Minibinder edits against a Knr4/Smi1-like protein

The target was a Knr4/Smi1-like domain-containing protein from Gemmataceae.

Target sequence: MELREVLRGDKHQWDGNTPISPVDLADLVVWSPALLPTEYLDLLRLSNGGHASLAGYPSYARIWPARAVIEYNRVYEIQQCVPGFVGFGDDGGEVLIGFDTRHDSPYPIRAVPFTPMEWSSAIDVADDFHEFIGRMLQRG

Starting binder sequence: MTYEELLEKAKEYLEENYGEYKEEIEEYFEFLEEDEPDEDTFLENAQRFVRSLIEENPELLKVARPIAYAFIVAYFENN

The predicted pose of the binder on its target:
Amino acid sequence: MELREVLRGDKHQWDGNTPISPVDLADLVVWSPALLPTEYLDLLRLSNGGHASLAGYPSYARIWPARAVIEYNRVYEIQQCVPGFVGFGDDGGEVLIGFDTRHDSPYPIRAVPFTPMEWSSAIDVADDFHEFIGRMLQRG
Amino acid sequence: MTYEELLEKAKEYLEENYGEYKEEIEEYFEFLEEDEPDEDTFLENAQRFVRSLIEENPELLKVARPIAYAFIVAYFENN
Repeated sequence: MELREVLRGDKHQWDGNTPISPVDLADLVVWSPALLPTEYLDLLRLSNGGHASLAGYPSYARIWPARAVIEYNRVYEIQQCVPGFVGFGDDGGEVLIGFDTRHDSPYPIRAVPFTPMEWSSAIDVADDFHEFIGRMLQRG
Repeated sequence: MTYEELLEKAKEYLEENYGEYKEEIEEYFEFLEEDEPDEDTFLENAQRFVRSLIEENPELLKVARPIAYAFIVAYFENN
């Protein structure tokens, strides 16, 4: 499934943003404690975050713009609370979505609630980012 | 685009916009040539190098952002 097809038009329930600027992507790369998946960076290149309805759990996701990724990981102290978890979104509520970088690439995608924010509360979401974004619902 | 073409565009950008770091960045480009990464891993290798700079020598943080930016601009303009 090609990202441009998925993120464009009426085929999928995706609400996107303008493409990321090169400055913002560079800042994200410099900030990140782990290598970020190429497909995730390509998504930001096409759309700097957005919203999607998904099959399975979670049934909805916000993918944060890169500026918000940097800010929210720092402000919420995500790496201190959940070492190796790199947050990139949420479920529209109080559950974070992120990369489990305790493993080598490709990283599993996990969901972690704000309370309690810890690995023992983590929920499996997808085997990698490719599978995660592929769960985007089509318009019916 | 080939790895060498991407690297040359990144170098041109750095020379035009960040000339005060040229000597540090030239050592970086020599390092990249020794590793011989390919186009398919260009952004991944850019990330690895930036993180390596920050971890090994915090004084080089001042060039990490320009290097990341140069690679990203080269990638965007040619993909």

All structures and outcomes here were predicted by computation, and none was measured.

The first mutant carried p.Gln47Met and, versus its parent, the starting binder, was predicted to bind worse. Gln47, in the binder's third helix, had rested against target Val29, Leu35 and Leu36 and hydrogen-bonded to the Leu36 backbone. Methionine lacks the amide for that bond, a plausible cause, although the mutant could not be placed reliably on the target.

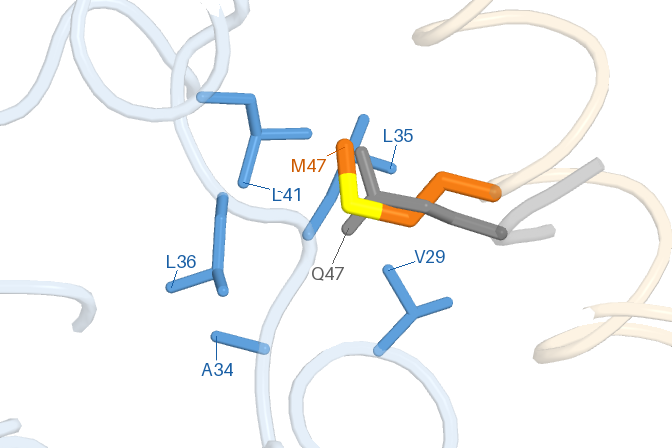
The p.Gln47Met site, with the old side chain gray, the new one orange and target residues, including Val29, Leu35 and Leu36, blue. Only one of the repeated predictions is pictured each time, with dashes for its possible hydrogen bonds; the description keeps to bonds found in a majority of the models.

With p.Arg48Val, p.Val50Ala and p.Glu59Lys, the binder's modelled grip was worse. In the parent's third helix, Arg48 had touched target Leu35 and Val50 target Val30, while its loop residue Glu59 had no lasting contact. Shortening the contacting side chains may have loosened the fit, but the mutant's position was uncertain.

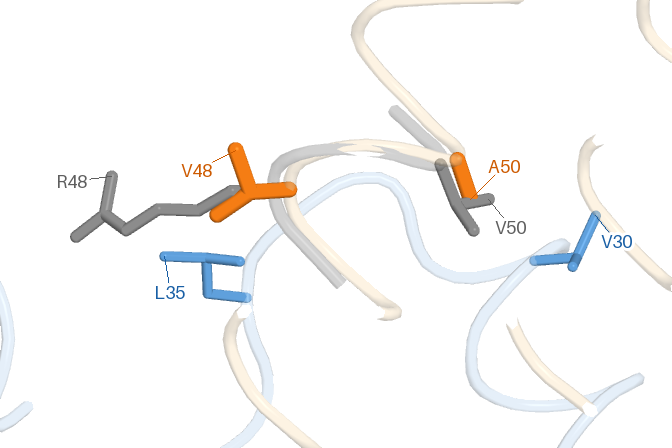
Edits p.Arg48Val and p.Val50Ala beside target Val30 and Leu35.

The binder with p.Arg48Tyr, p.Ala64Gln and p.Arg65Tyr was expected to bind far less avidly than the parent. Besides replacing the arginine on target Leu35, it altered the fourth helix, where Ala64 had grazed target Val30 and Arg65 had formed a salt bridge with target Asp27. Lost charge or added bulk could have mattered, but no dependable complex emerged.

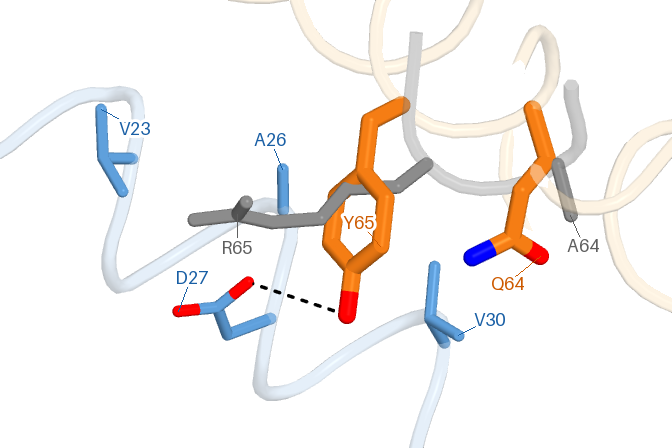
Edits p.Arg65Tyr and p.Ala64Gln near target Asp27 and Val30.

In the predictions, p.Arg65Lys with p.Val73Ala appeared to boost binding. Lysine kept the positive charge and the salt bridge to target Asp27, while alanine, further along the fourth helix, only brushed target Pro22, against which valine had packed. These contacts did not explain the gain. This mutant became the parent.

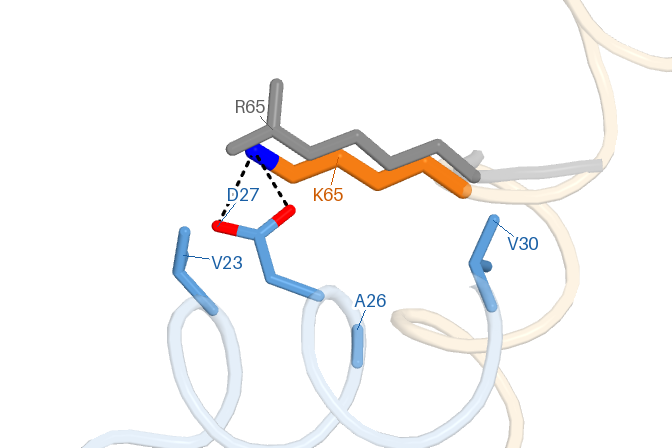
Edit p.Arg65Lys among target Val23, Ala26, Asp27 and Val30.

Once p.Tyr75Arg was made, predicted recognition of the target deteriorated. Tyr75, in the binder's fourth helix, had lain against target Asp42 and Arg45 and hydrogen-bonded to the aspartate. Arginine formed a salt bridge with that aspartate but brought its charge close to target Arg45, so repulsion and lost ring packing probably outweighed the new bridge. Binder Lys65 also lost its packing against target Asp27.

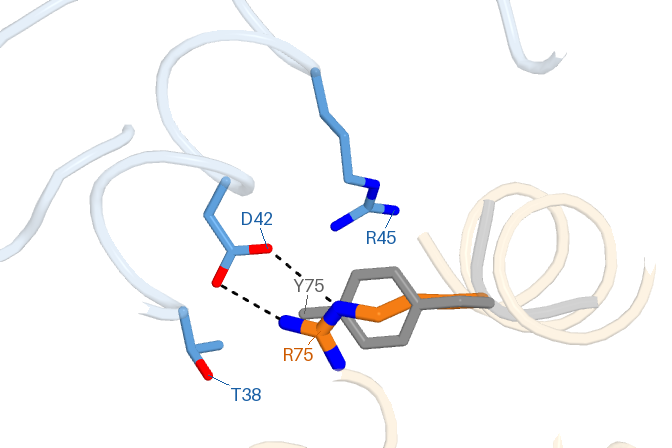
Edit p.Tyr75Arg with target Thr38, Asp42 and Arg45.

Versus the parent, a mutant combining p.Val50Ser, p.Arg51His and p.Tyr75His was computed to bind far worse. Binder Val50 had skimmed target Val30, and binder Arg51 had hydrogen-bonded to the backbone of target Ser32 and Pro33. The tyrosine on target Asp42 and Arg45 went too. Without a reliable structure, the effects could not be separated.

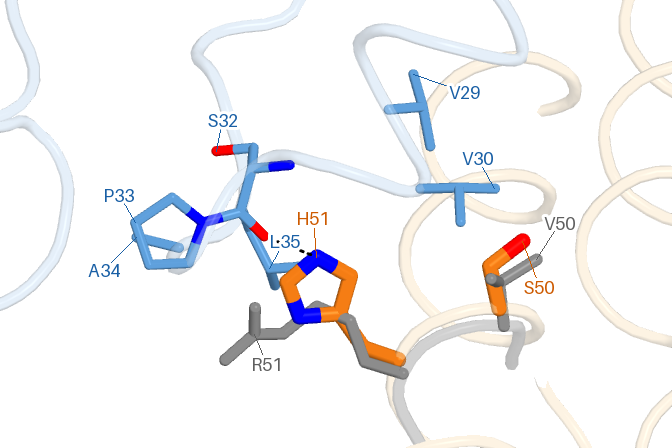
Edits p.Arg51His and p.Val50Ser near target Val30, Ser32 and Pro33.

With p.Tyr18Phe, p.Glu33Ala and p.Asn78Ala, the binder was predicted to grip the target better. The edits removed polar groups from two binder loops and the end of the fourth helix. None of these positions held a steady target contact before or after, leaving the gain unexplained. All three were carried forward in the new parent.

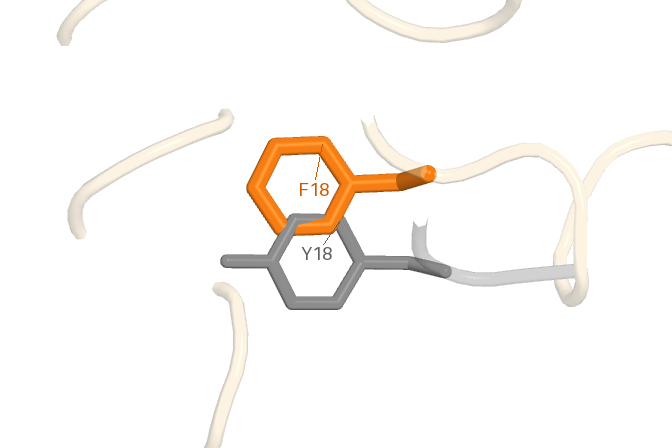
Edit p.Tyr18Phe, with no target residue near enough to draw.

The binder with p.Arg51His alone was expected to bind far more avidly than the parent. Histidine, in the third helix, stayed against target Ala34 and Leu35 but hydrogen-bonded to the backbone of target Val29 instead of Ser32 and Pro33. Binder Leu43, Gln47 and Leu61 gained packing against target Thr38, Leu41 and Val30, respectively, although binder Lys65 lost its salt bridge to target Asp27. The compact ring may have let the binder settle more snugly. The earlier loss with this histidine therefore probably arose from the accompanying edits or the different parent. This mutant became the parent.

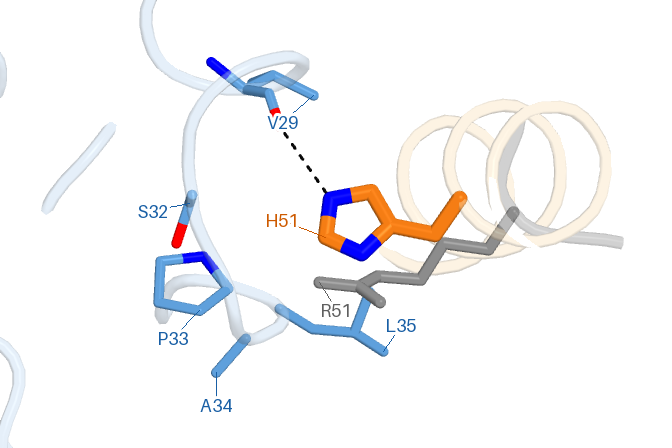
Edit p.Arg51His beside target Val29 and Ser32 through Leu35.

As modelled, p.Leu43Lys, p.Ala64Leu and p.Lys65Phe together appeared to compromise binding severely. Binder Leu43 had sat against target Thr38 and Leu41, and binder Ala64 and Lys65 had bordered target Val30. A charge at the first site or crowding at the second might have been responsible, but the bound arrangement was unresolved.

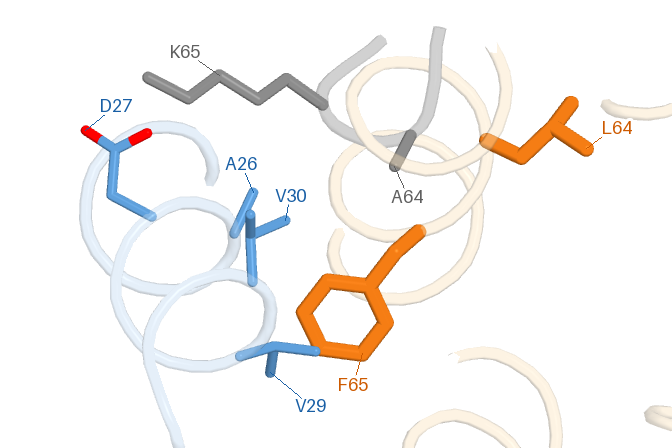
Edits p.Lys65Phe and p.Ala64Leu, laid onto the parent's pose, near target Asp27 and Val30.

When p.Lys65Asn was made, computed recognition deteriorated sharply. Asparagine kept the contact with target Val30, which binder Ala64 now shared, and hydrogen-bonded to target Asp27. However, the packing that had arrived with binder His51 disappeared, suggesting that the new bond was poor compensation for a changed fit.

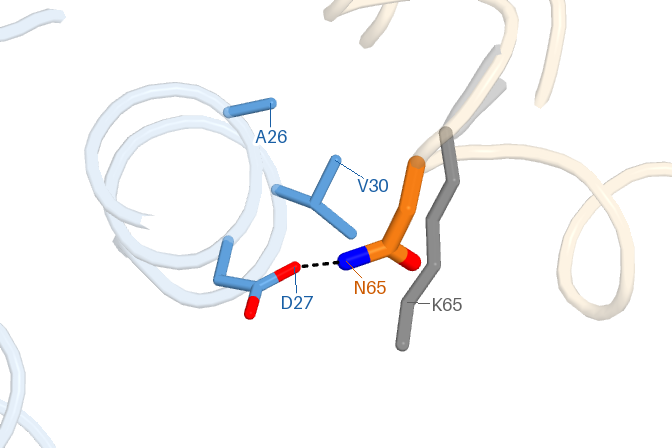
Edit p.Lys65Asn with target Ala26, Asp27 and Val30.

Versus the parent, the p.Tyr75His mutant was predicted to bind far worse. Histidine lost tyrosine's hydrogen bond and packing with target Asp42 and scarcely met target Arg45, presumably because the smaller ring fell short. Binder Lys65 regained its salt bridge to target Asp27, but packing against target Thr38 and Val30 diminished.

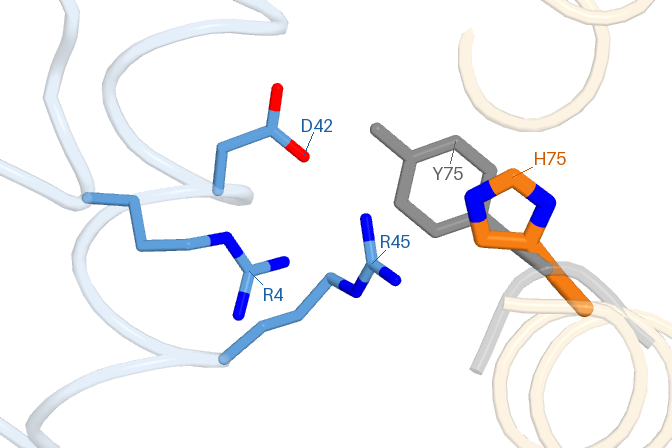
Edit p.Tyr75His near target Arg4, Asp42 and Arg45.

With p.Ile54Phe, p.Phe76His and p.Asn79Trp, the modelled grip was much worse. Binder Phe76, in the fourth helix, had nestled among target Ile20, Pro22, Leu25 and Arg45, a largely nonpolar patch likely to suit histidine less well. The binder's terminal Asn79 had hydrogen-bonded through its backbone to target Arg45, and its Ile54 had just reached target Val30. No trustworthy placement emerged to show which change mattered.

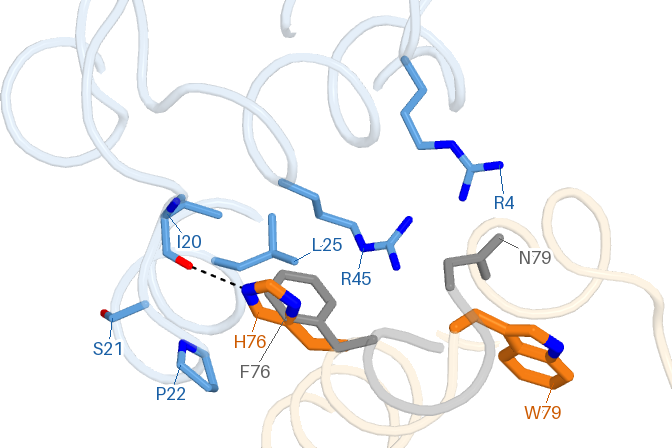
Edits p.Phe76His and p.Asn79Trp among target Ile20, Pro22, Leu25 and Arg45.

The binder with p.Glu39Asp, p.Asp40Ser and p.His51Leu, all in the third helix, was expected to bind far less avidly than the parent. Leucine still touched target Leu35 but lost target Ala34 and, having no polar side-chain atoms, the hydrogen bond to target Val29. Binder Ser40 gave up aspartate's contact with target Thr38, while position 39 had no steady contact either way. Both losses may have contributed.

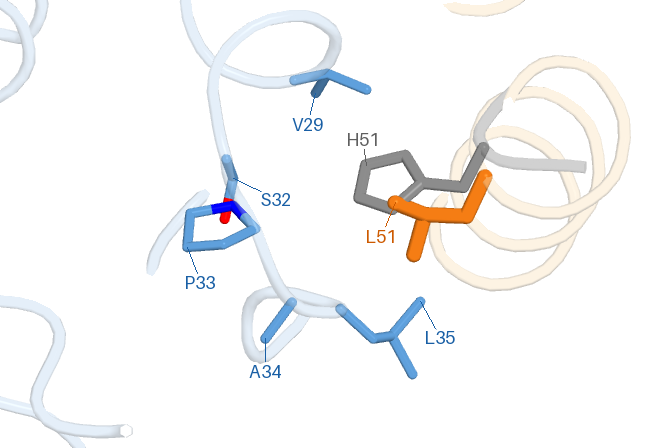
Edit p.His51Leu beside target Val29, Ala34 and Leu35.

In the predictions, p.Glu44His appeared to compromise binding greatly. This third-helix position had only grazed target Thr38, and histidine added a faint touch on target Leu35, hardly enough to explain the drop. Further away, binder Leu61 and Asn79 lost packing against target Val30 and Arg45, respectively, hinting at a shift of the whole binder.

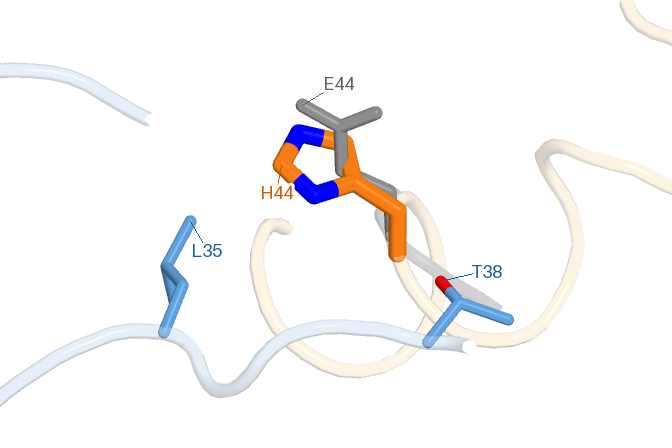
Edit p.Glu44His with target Leu35 and Thr38.

Once p.Arg48Lys, p.His51Arg and p.Pro66Ala were made, predicted recognition deteriorated steeply. Binder Lys48 kept the contact with target Leu35, and position 66 stayed out of steady contact. Binder Arg51 returned to the backbone of target Ser32 and Pro33, and the packing gained with histidine vanished. Given the earlier single edit at position 51, this reversal was the likeliest cause.

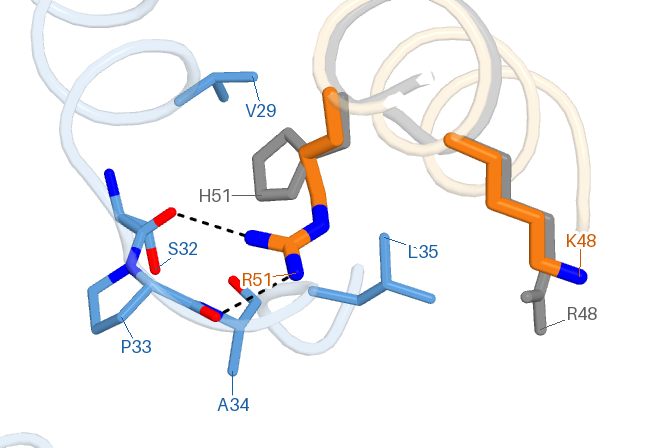
Edits p.His51Arg and p.Arg48Lys near target Val29, Ser32, Pro33 and Leu35.

Versus the parent, the mutant with p.Thr41Asp and p.Gln47Gly was computed to bind far worse. Glycine lost glutamine's hydrogen bond to the target Leu36 backbone and nearly all its packing, barely reaching target Leu35. Binder Asp41 newly brushed target Thr38, and binder Glu44 gained a backbone hydrogen bond to it, apparently without making up the loss.

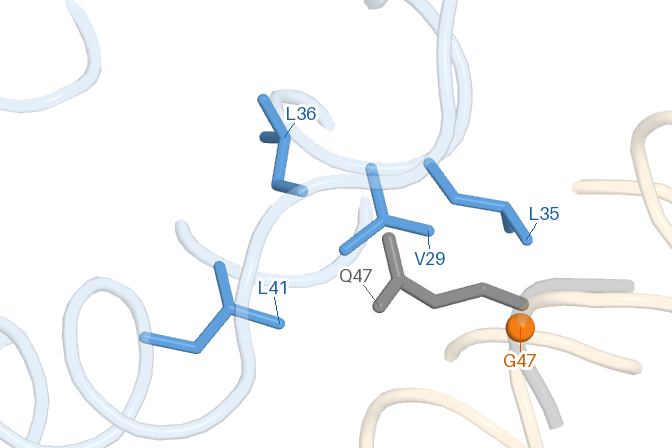
Edit p.Gln47Gly among target Val29, Leu35, Leu36 and Leu41.

With p.Thr41Asp and p.Tyr75His, the predicted grip was much worse. Binder position 41 had no steady contact before or after, while histidine again lost target Asp42 and only skimmed target Arg45. Since p.Tyr75His alone had given a large drop, it probably sufficed here.

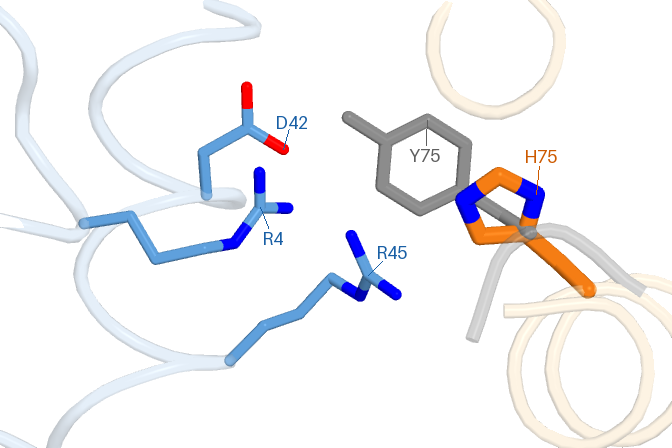
Edit p.Tyr75His beside target Arg4, Asp42 and Arg45.

The binder with only p.Gln47Gly was expected to bind far less avidly than the parent, and could not be positioned with confidence. Removing the side chain that had met target Val29, Leu35, Leu36 and Leu41 was thus damaging by itself. Together with the methionine result, this suggested a need for both glutamine's reach and its amide, though glycine may also have loosened the helix.

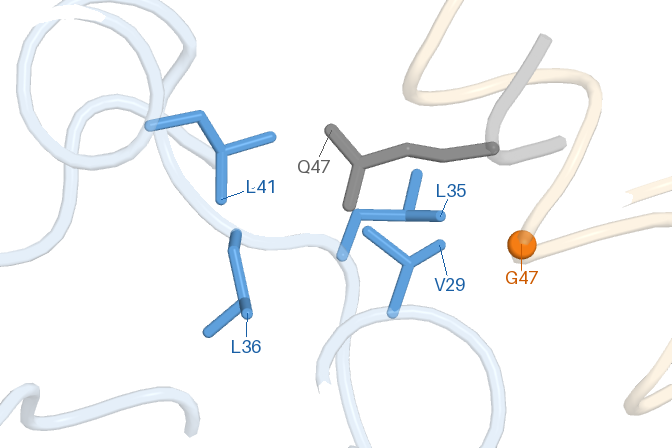
Edit p.Gln47Gly with target Val29, Leu35, Leu36 and Leu41.

As modelled, p.Glu23Asp with p.Glu59Lys appeared to compromise binding severely. Neither position, in the binder's second helix and a loop respectively, steadily touched the target before or after. Yet packing against target Val30 and Leu41 diminished, and binder Lys65 paired with target Asp27 again. Contacts at the edited sites offered no explanation.

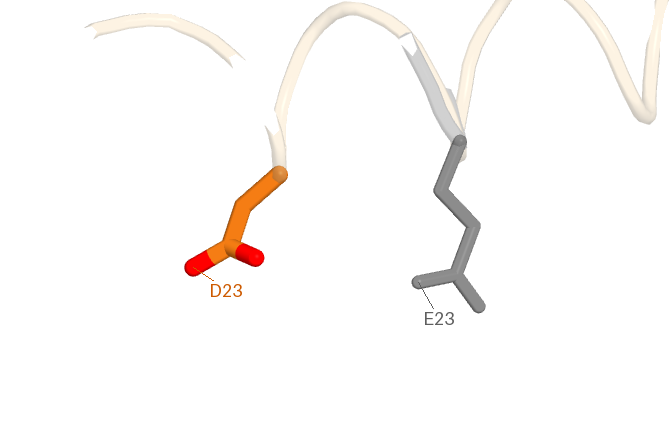
Edit p.Glu23Asp, with the parent laid onto the mutant's pose and no target residue near enough to draw.

The best design was the parent established by p.Arg51His, which also carried p.Tyr18Phe, p.Glu33Ala, p.Arg65Lys, p.Val73Ala and p.Asn78Ala. It was predicted to bind far better than the starting binder, through a confidently modelled interface.

Final binder sequence: MTYEELLEKAKEYLEENFGEYKEEIEEYFEFLAEDEPDEDTFLENAQRFVHSLIEENPELLKVAKPIAYAFIAAYFEAN

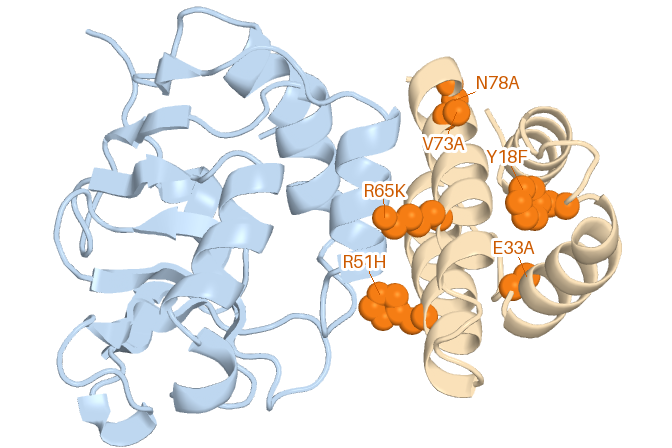
The whole final complex, with the target pale blue, the binder pale orange and side chains differing from the start as orange spheres.

Overall, the predictions favored a third helix that combined packing with hydrogen bonds to the target backbone: glutamine at binder position 47 for target Leu36, and histidine rather than arginine at 51 for target Val29. In the fourth helix, they favored tyrosine at 75, spanning target Asp42 and Arg45, and lysine over asparagine at 65, beside target Val30. Binder Ala68, Tyr69, Ile72 and Phe76 covered the mostly nonpolar target patch from Ile20 to Ala26. Binder Asp40 and Leu43 met target Thr38, Arg48 met target Leu35, and Leu61 met target Val30, though none of these supporting positions was edited alone.

The predictions disfavored shrinking binder Gln47 or Tyr75, placing a positive charge beside target Arg45 and, in combined edits only, adding bulk at binder positions 64 and 65 or polarity at 43 and 76. A salt bridge to target Asp27 appeared dispensable, whereas packing against target Val30, Thr38 and Leu41 accompanied the strongest predicted binding and was easily disturbed, even by distant edits.